# Tuning a nanobody against DndE

The target is the archaeal DNA sulfur modification protein DndE, possibly a single domain of it: MESFNRIRISSDSTIKLRTLKTRTGLTPNLLCRIGLCYSLNKGPTPKGITEIDEEGQEFNRYTLTGQFDIYIIALIKQRCLIDEINPKSSFIEQFKLHLNNGIQLMYGRVRSLMDINNLLDDTK

The starting binder is a 120-residue nanobody: DVQLVESGGGLVQAGGSLGLSCAASGTTSNILLMGWYRQAPGKQREMVATSTKSGKTLYADSAKGRFTISRDNAKNTVYLQMNSLKPEDTAVYYCNYDKTDENGDWETYWGQGTQVTVSS

Here is the predicted structure of the unmutated complex.
């Protein structure tokens, strides 16, 4: 697993993240953290998406993950193992895929701050 | 801080065209998104078009095929070319700029708004 300090989302995810901020009032870091965890809990990322541009918002990884960095690392590794993906070779790729996927899922499901609670019900 | 100066609004006949521009001044480093929103009377402000620094664009369904966003990064200026205008495009149009830091905190700046009126 490669150590990294920065991660960048796609242009499309950046624009959708702007909309999510308007809808919820939450910061981009928090929205991305929620989206990442939601995507990891839902299952593997959709097949056929093998390239994501990295021309959007850049985040400091530790600000993105916050106090849960070590737990989020463990969740990504567990998701990889469940999906029969080698976490050693694919960790950073899976981080990026689930981060962008999480933003997409939230964009389609979250219209206001109260809808964050609906995400929790969906993941039970 | 960032100050936004809009121009180009006005009255136009249905089917006509209108170009808007919005220039940013002040502390313009780290501008991530430049875009256009509009607000019709009694409605919520809605996105019309947004452009990233790299030129990726997203349009509202109502704008696709008729409106074109472009930006001049050297001048920190965003443009909206509106063609085939319809009366339902009547609204106050606002430019917006999103400034970001490496922590992902965004600061959003809005222009004063410019009225676009499309007569039938």
């Amino acid at each position: 697993m490669e150590s990294f300090n920065r991660i960048r989302i796609s242009s499309d995810s950046t624009i959708k993240l702007r909309t999510l901020k308007t809808r919820t009032g939450l910061t981009p870091n928090l929205l991305c953290r929620i989206g990442l965890c939601y995507s990891l809990n839902k299952g593997p990322t959709p097949k056929g998406i093998t390239e994501i541009d990295e021309e959007g918002q850049e985040f400091n990884r530790y600000t993105l993950t916050g106090q849960f960095d070590i737990y989020i690392i463990a969740l990504i590794k567990q998701r990889c193992l469940i999906d029969e993906i080698n976490p050693k070779s694919s960790f950073i790729e899976q981080f990026k895929l689930h981060l962008n996927n999480g933003i997409q899922l939230m964009y389609g499901r979250v219209r206001s701050l109260m809808d964050i609670n609906n995400l929790l019900d969906d993941t039970k | 801080d960032v100050q936004l100066v809009e121009s180009g609004g006005g009255l136009v006949q249905a089917g006509g065209s209108l170009g808007l521009s919005c220039a940013a001044s002040g502390t313009t480093s780290n501008i991530l998104l430049m875009g256009w929103y509009r607000q019709a009377p009694g409605k919520q402000r809605e996105m019309v078009a947004t452009s990233t620094k790299s030129g990726k664009t997203l349009y509202a369904d109502s704008a696709k095929g008729r409106f074109t966003i472009s930006r001049d990064n050297a001048k920190n200026t965003v443009y909206l070319q509106m063609n085939s205008l319809k009366p339902e495009d009547t609204a106050v149009y606002y430019c917006n700029y999103d400034k970001t830091d490496e922590n992902g905190d965004w600061e959003t700046y809005w222009g004063q708004g410019t009225q676009v009126t499309v007569s039938s």

Every structure and binding effect here comes from computation, not from experiment. Residues are numbered sequentially along each chain, with no antibody scheme.

The nanobody initially sits against a target helix carrying S11, T14, I15 and R18. From CDR1, L32 and L33 touch the target's T14, while from CDR2, T50, T52 and L58 gather around its I15. In CDR3, D98 and E102 form salt bridges with the target's R18 and R6, and W106 lies against its L17, R18, K21, P28 and Q57.

Each variant is built on, and compared with, the incumbent, the best design up to that point.

## 1. K56->W

The predicted verdict on K56->W is essentially unchanged binding. This CDR2 lysine rests against the target's S11, and tryptophan does the same. The large ring finds no further partner, so bulk alone seems to offer little here. The lysine stays.

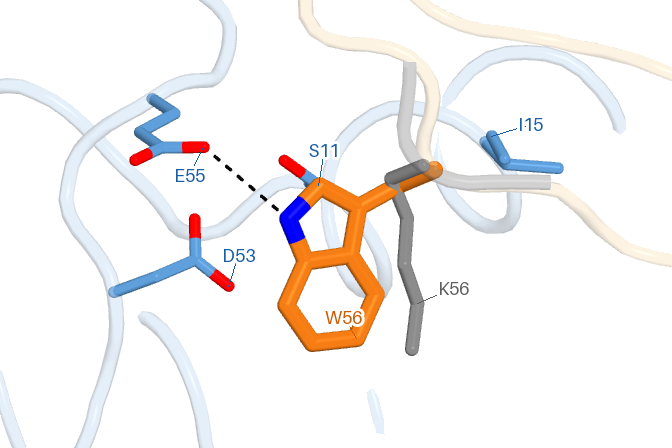
K56->W near target S11, I15, D53 and E55, with the old side chain gray, the new one orange and target residues blue. The close-ups each come from a single predicted structure, whose polar contacts are dashed; some don't hold up in repeat predictions, and the text doesn't count them.

## 2. G104->L

The G104->L change is predicted to hurt binding. This CDR3 glycine only grazes the target's P28, N29, Q57 and F59, and with leucine the binder cannot be placed reliably. The loop may need glycine's small size or backbone freedom, and glycine is retained.

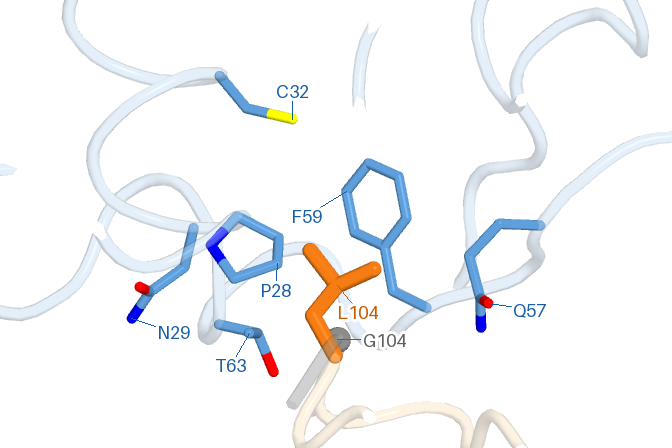
G104->L near target P28, N29, Q57 and F59.

## 3. L32->N

The binder with L32->N is a weaker predicted hit than the incumbent. In CDR1, leucine leans on the target's T14 and Q57, whereas the asparagine variant has no dependable modelled position. A compact polar amide may cover this patch poorly. Leucine remains.

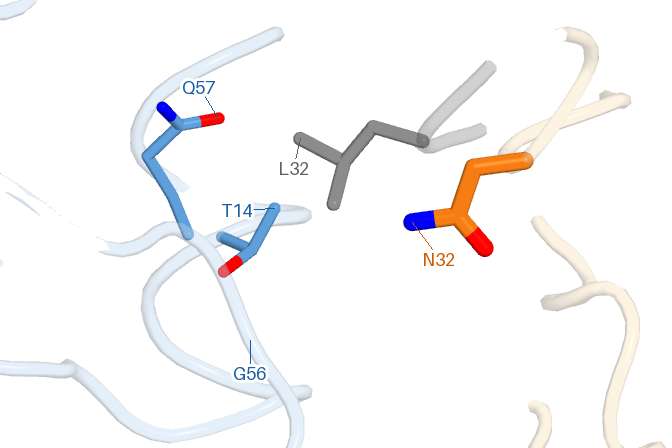
L32->N beside target T14, G56 and Q57.

## 4. T57->S

For T57->S, the computed verdict is about the same binding. Either residue at this CDR2 position merely brushes the target's I15, so threonine's methyl group appears to matter little. Elsewhere, the binder's N103 loses its backbone hydrogen bond to the target's N29 without evident cost. The substitution is not kept.

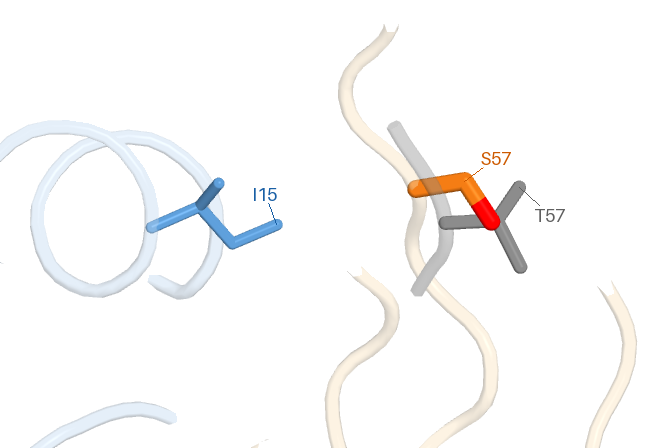
T57->S next to target I15.

## 5. L33->R

The L33->R change hurts binding in the prediction. This CDR1 leucine lies against the target's T14 and R18, and arginine leaves the binder's placement uncertain. A long cation may fit badly beside the positively charged R18, though that is only an inference. The incumbent stands.

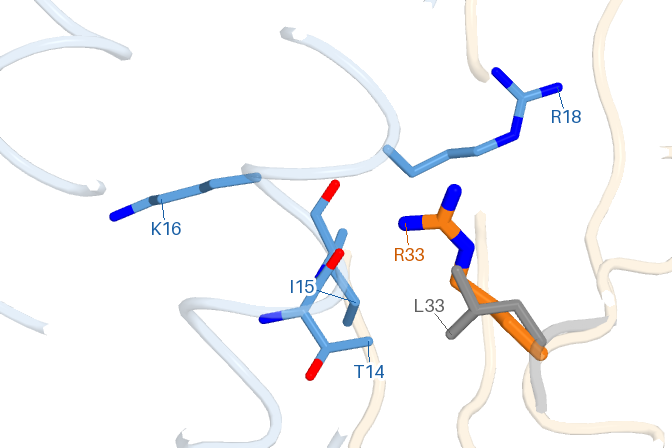
L33->R laid onto the earlier design's pose, with target T14, I15, K16 and R18.

## 6. E102->Q

With E102->Q, the binder is predicted to be a comparable hit to the incumbent. Glutamine gives up the salt bridge and packing with the target's R6 but keeps this CDR3 position's backbone hydrogen bond to the target's N60. The bond from binder N103 to target N29 also disappears. The charge pair looks dispensable, perhaps because water competes well for surface charges. Glutamate stays.

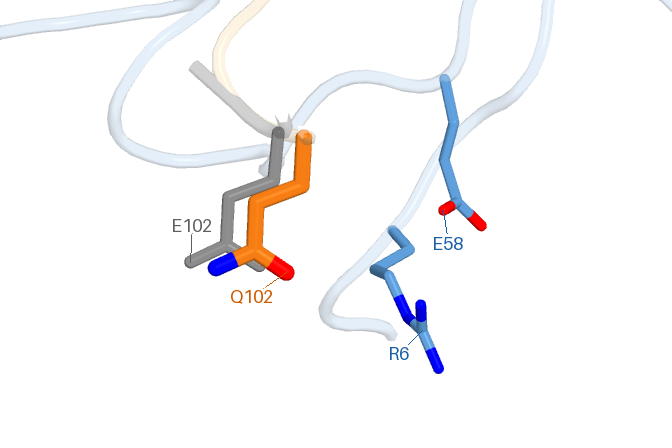
E102->Q near target R6 and E58.

## 7. L33->P

The modelled verdict on L33->P is reduced binding. No trustworthy arrangement emerges to replace leucine's contacts with the target's T14 and R18. Proline has less reach and constrains the backbone, either of which could unsettle CDR1. It is discarded.

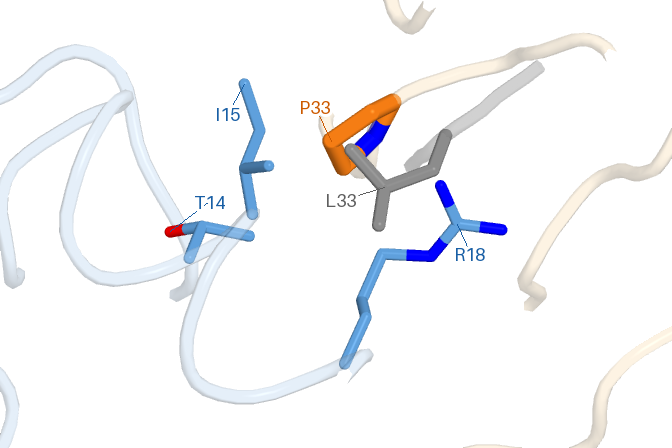
L33->P beside target T14, I15 and R18.

## 8. K56->Y

The K56->Y change is predicted to help binding greatly. Where lysine meets only the target's S11, tyrosine lies against S11, D12 and I15 and hydrogen-bonds to D12. The binder's L58 also gains contact with the target's K16.

Since tryptophan brought no gain, aromatic character is not enough. Tyrosine probably suits this helix because its ring covers I15 while its hydroxyl can reach a carboxylate. This variant becomes the incumbent.

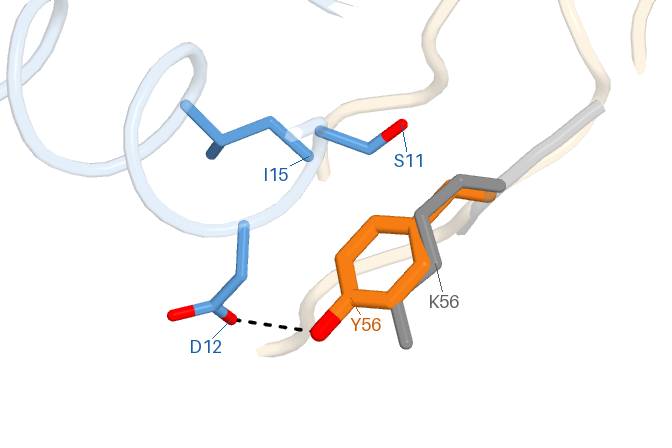
K56->Y with target S11, D12 and I15.

## 9. L33->V

The binder with L33->V is a far weaker predicted hit than the incumbent. Leucine touches the target's T14 and R18, but with valine the complex cannot be modelled with confidence. Valine is nonpolar too, yet shorter and branched nearer the backbone. Taken with arginine and proline, this suggests that leucine's particular shape matters, and it is retained.

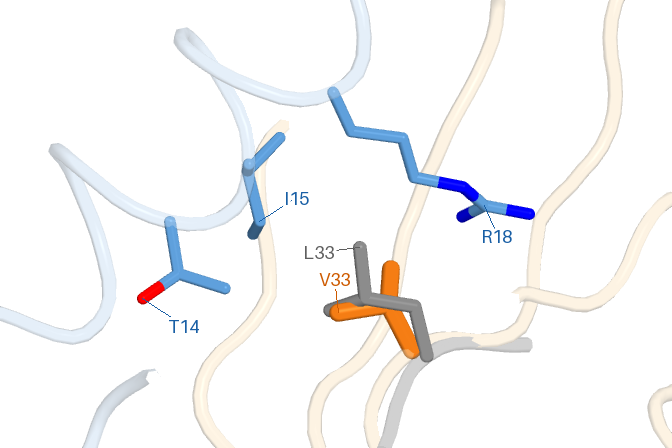
L33->V near target T14, I15 and R18.

## 10. Y56->R

The computed verdict on Y56->R is sharply reduced binding. Arginine still touches the target's S11 and forms a salt bridge with its D53, but abandons D12 and I15. The contact between binder L58 and target K16 goes too. A new charge pair apparently cannot replace tyrosine's fit along the helix, so Y56 stays.

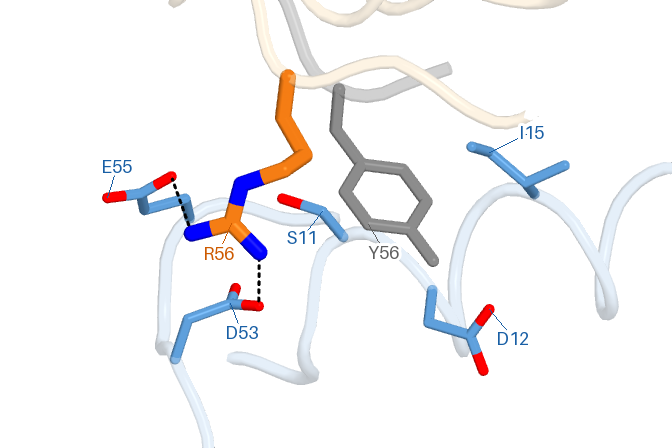
Y56->R with target S11, D12, I15, D53 and E55.

## 11. W106->T

The W106->T change helps predicted binding. This CDR3 tryptophan spreads across the target's L17, R18, K21, P28 and Q57, hydrogen-bonding to Q57. Threonine keeps only K21 and P28, but now hydrogen-bonds to K21 through both backbone and side chain. The binder's N103 settles against the target's N60 and T63, with a backbone hydrogen bond to N60, while binder S54 loses its bond to target E55.

Removing the large ring may let the loop seat itself better, a reminder that a broad contact is not always the best fit. The substitution is carried forward alongside Y56.

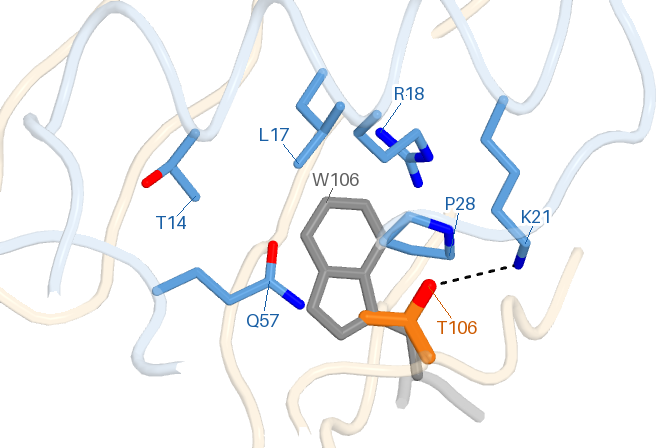
W106->T among target L17, R18, K21, P28 and Q57.

## 12. L32->R

Carrying L32->R, the binder is a comparable hit to the incumbent in the prediction. Arginine trades leucine's packing against the target's T14 and Q57 for a hydrogen bond to Q57. The binder's framework residues Q44 and W110 gain contacts with the target's R111 and T22, respectively, while binder T52 leaves target S11 and binder N103 leaves target N60. These shifts seem to cancel, and leucine stays.

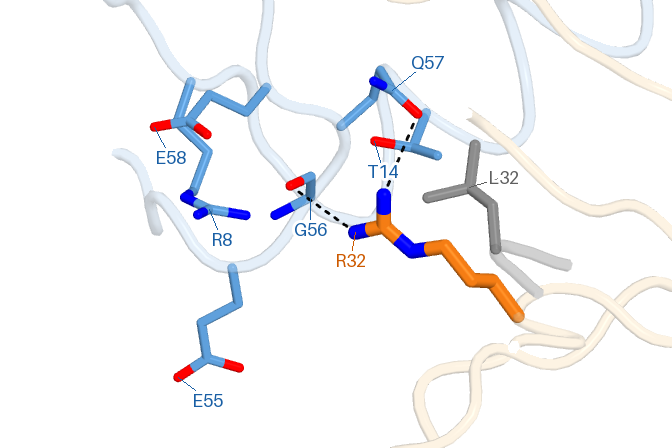
L32->R near target T14, E55, G56 and Q57.

## 13. T52->L

The predicted verdict on T52->L is improved binding. In CDR2, threonine touches the target's S11 and I15, and leucine adds T14. The longer nonpolar side chain plausibly covers this helix face more fully. The binder's L33 gives up its own contact with T14, and its W110 comes to rest on the target's T22. L52 joins Y56 and T106 in the incumbent.

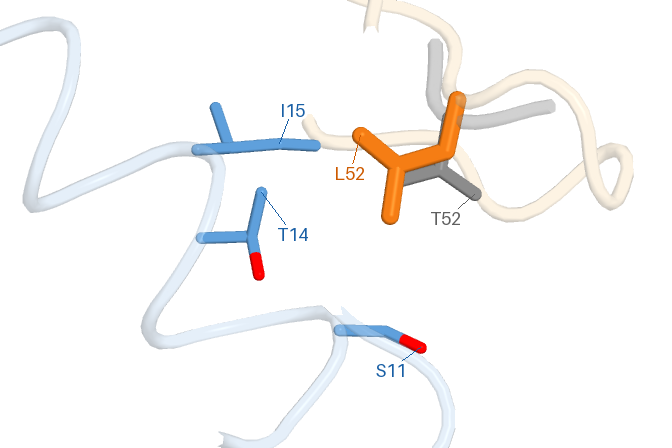
T52->L with target S11, T14 and I15.

## 14. G104->W

The G104->W change is expected to hurt binding. In the incumbent, the glycine backbone hydrogen-bonds to the target's Q57. Tryptophan loses that bond and lies against the target's N29 and F59. Binder N96 also lets go of target R18, binder E102 swaps a backbone bond to target R6 for a salt bridge, and binder Q44 bonds to the backbone of target R23.

As with leucine, a bulky side chain seems to disturb how CDR3 sits. Glycine is retained.

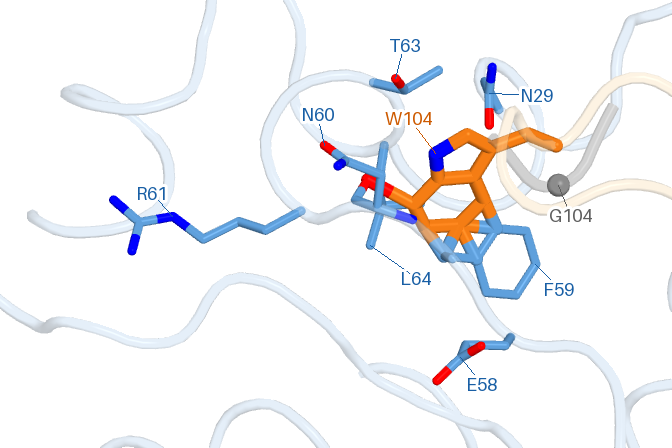
G104->W near target N29, F59, N60 and T63.

## 15. L32->F

The binder with L32->F is predicted to be about as strong a hit as the incumbent. Phenylalanine touches the target's G56 in place of T14 and Q57. Binder T108 gains a hydrogen bond to target R18, while binder T106 loses its bonds to target K21. Since arginine is also tolerated and asparagine was not, size may matter more than polarity here, although asparagine was tried in an earlier background. Leucine remains.

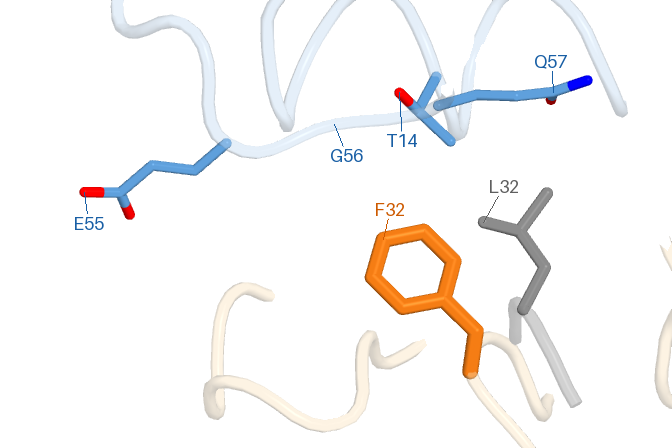
L32->F beside target T14, E55, G56 and Q57.

## The resulting design

The best design overall combines T52->L + K56->Y + W106->T: DVQLVESGGGLVQAGGSLGLSCAASGTTSNILLMGWYRQAPGKQREMVATSLKSGYTLYADSAKGRFTISRDNAKNTVYLQMNSLKPEDTAVYYCNYDKTDENGDTETYWGQGTQVTVSS

It is predicted to bind far better than the starting nanobody, and its interface is modelled with confidence.

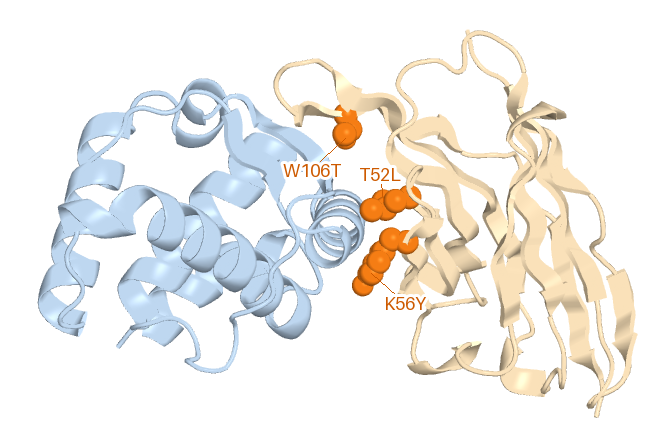
The whole final complex, with the target pale blue, the binder pale orange and the side chains that differ from the start as orange spheres.

## What DndE wants from a binder

The predictions favor close coverage of the target helix from S11 to R18. On the binder, that means leucine at 52 and, above all, tyrosine at 56, which covers the target's I15 and bonds to its D12. Binder T50 and L58 also flank I15, while L33, N96 and D98 meet the target's R18. Of those, only L33 was varied, and every replacement lowered predicted binding.

In CDR3, the predictions favor small residues and hydrogen bonding: glycine at 104 against the target's Q57, and threonine at 106 against its K21 and P28. Binder N103 and D105 bond to the target's N29, and N103 to its N60 as well. There is more latitude at binder position 32, which accepts arginine or phenylalanine, at 57, which accepts serine, and at 102, which accepts glutamine.

The models argue against bulk at binder position 104, asparagine at 32, any of arginine, proline or valine at 33, and giving up Y56 for a salt bridge.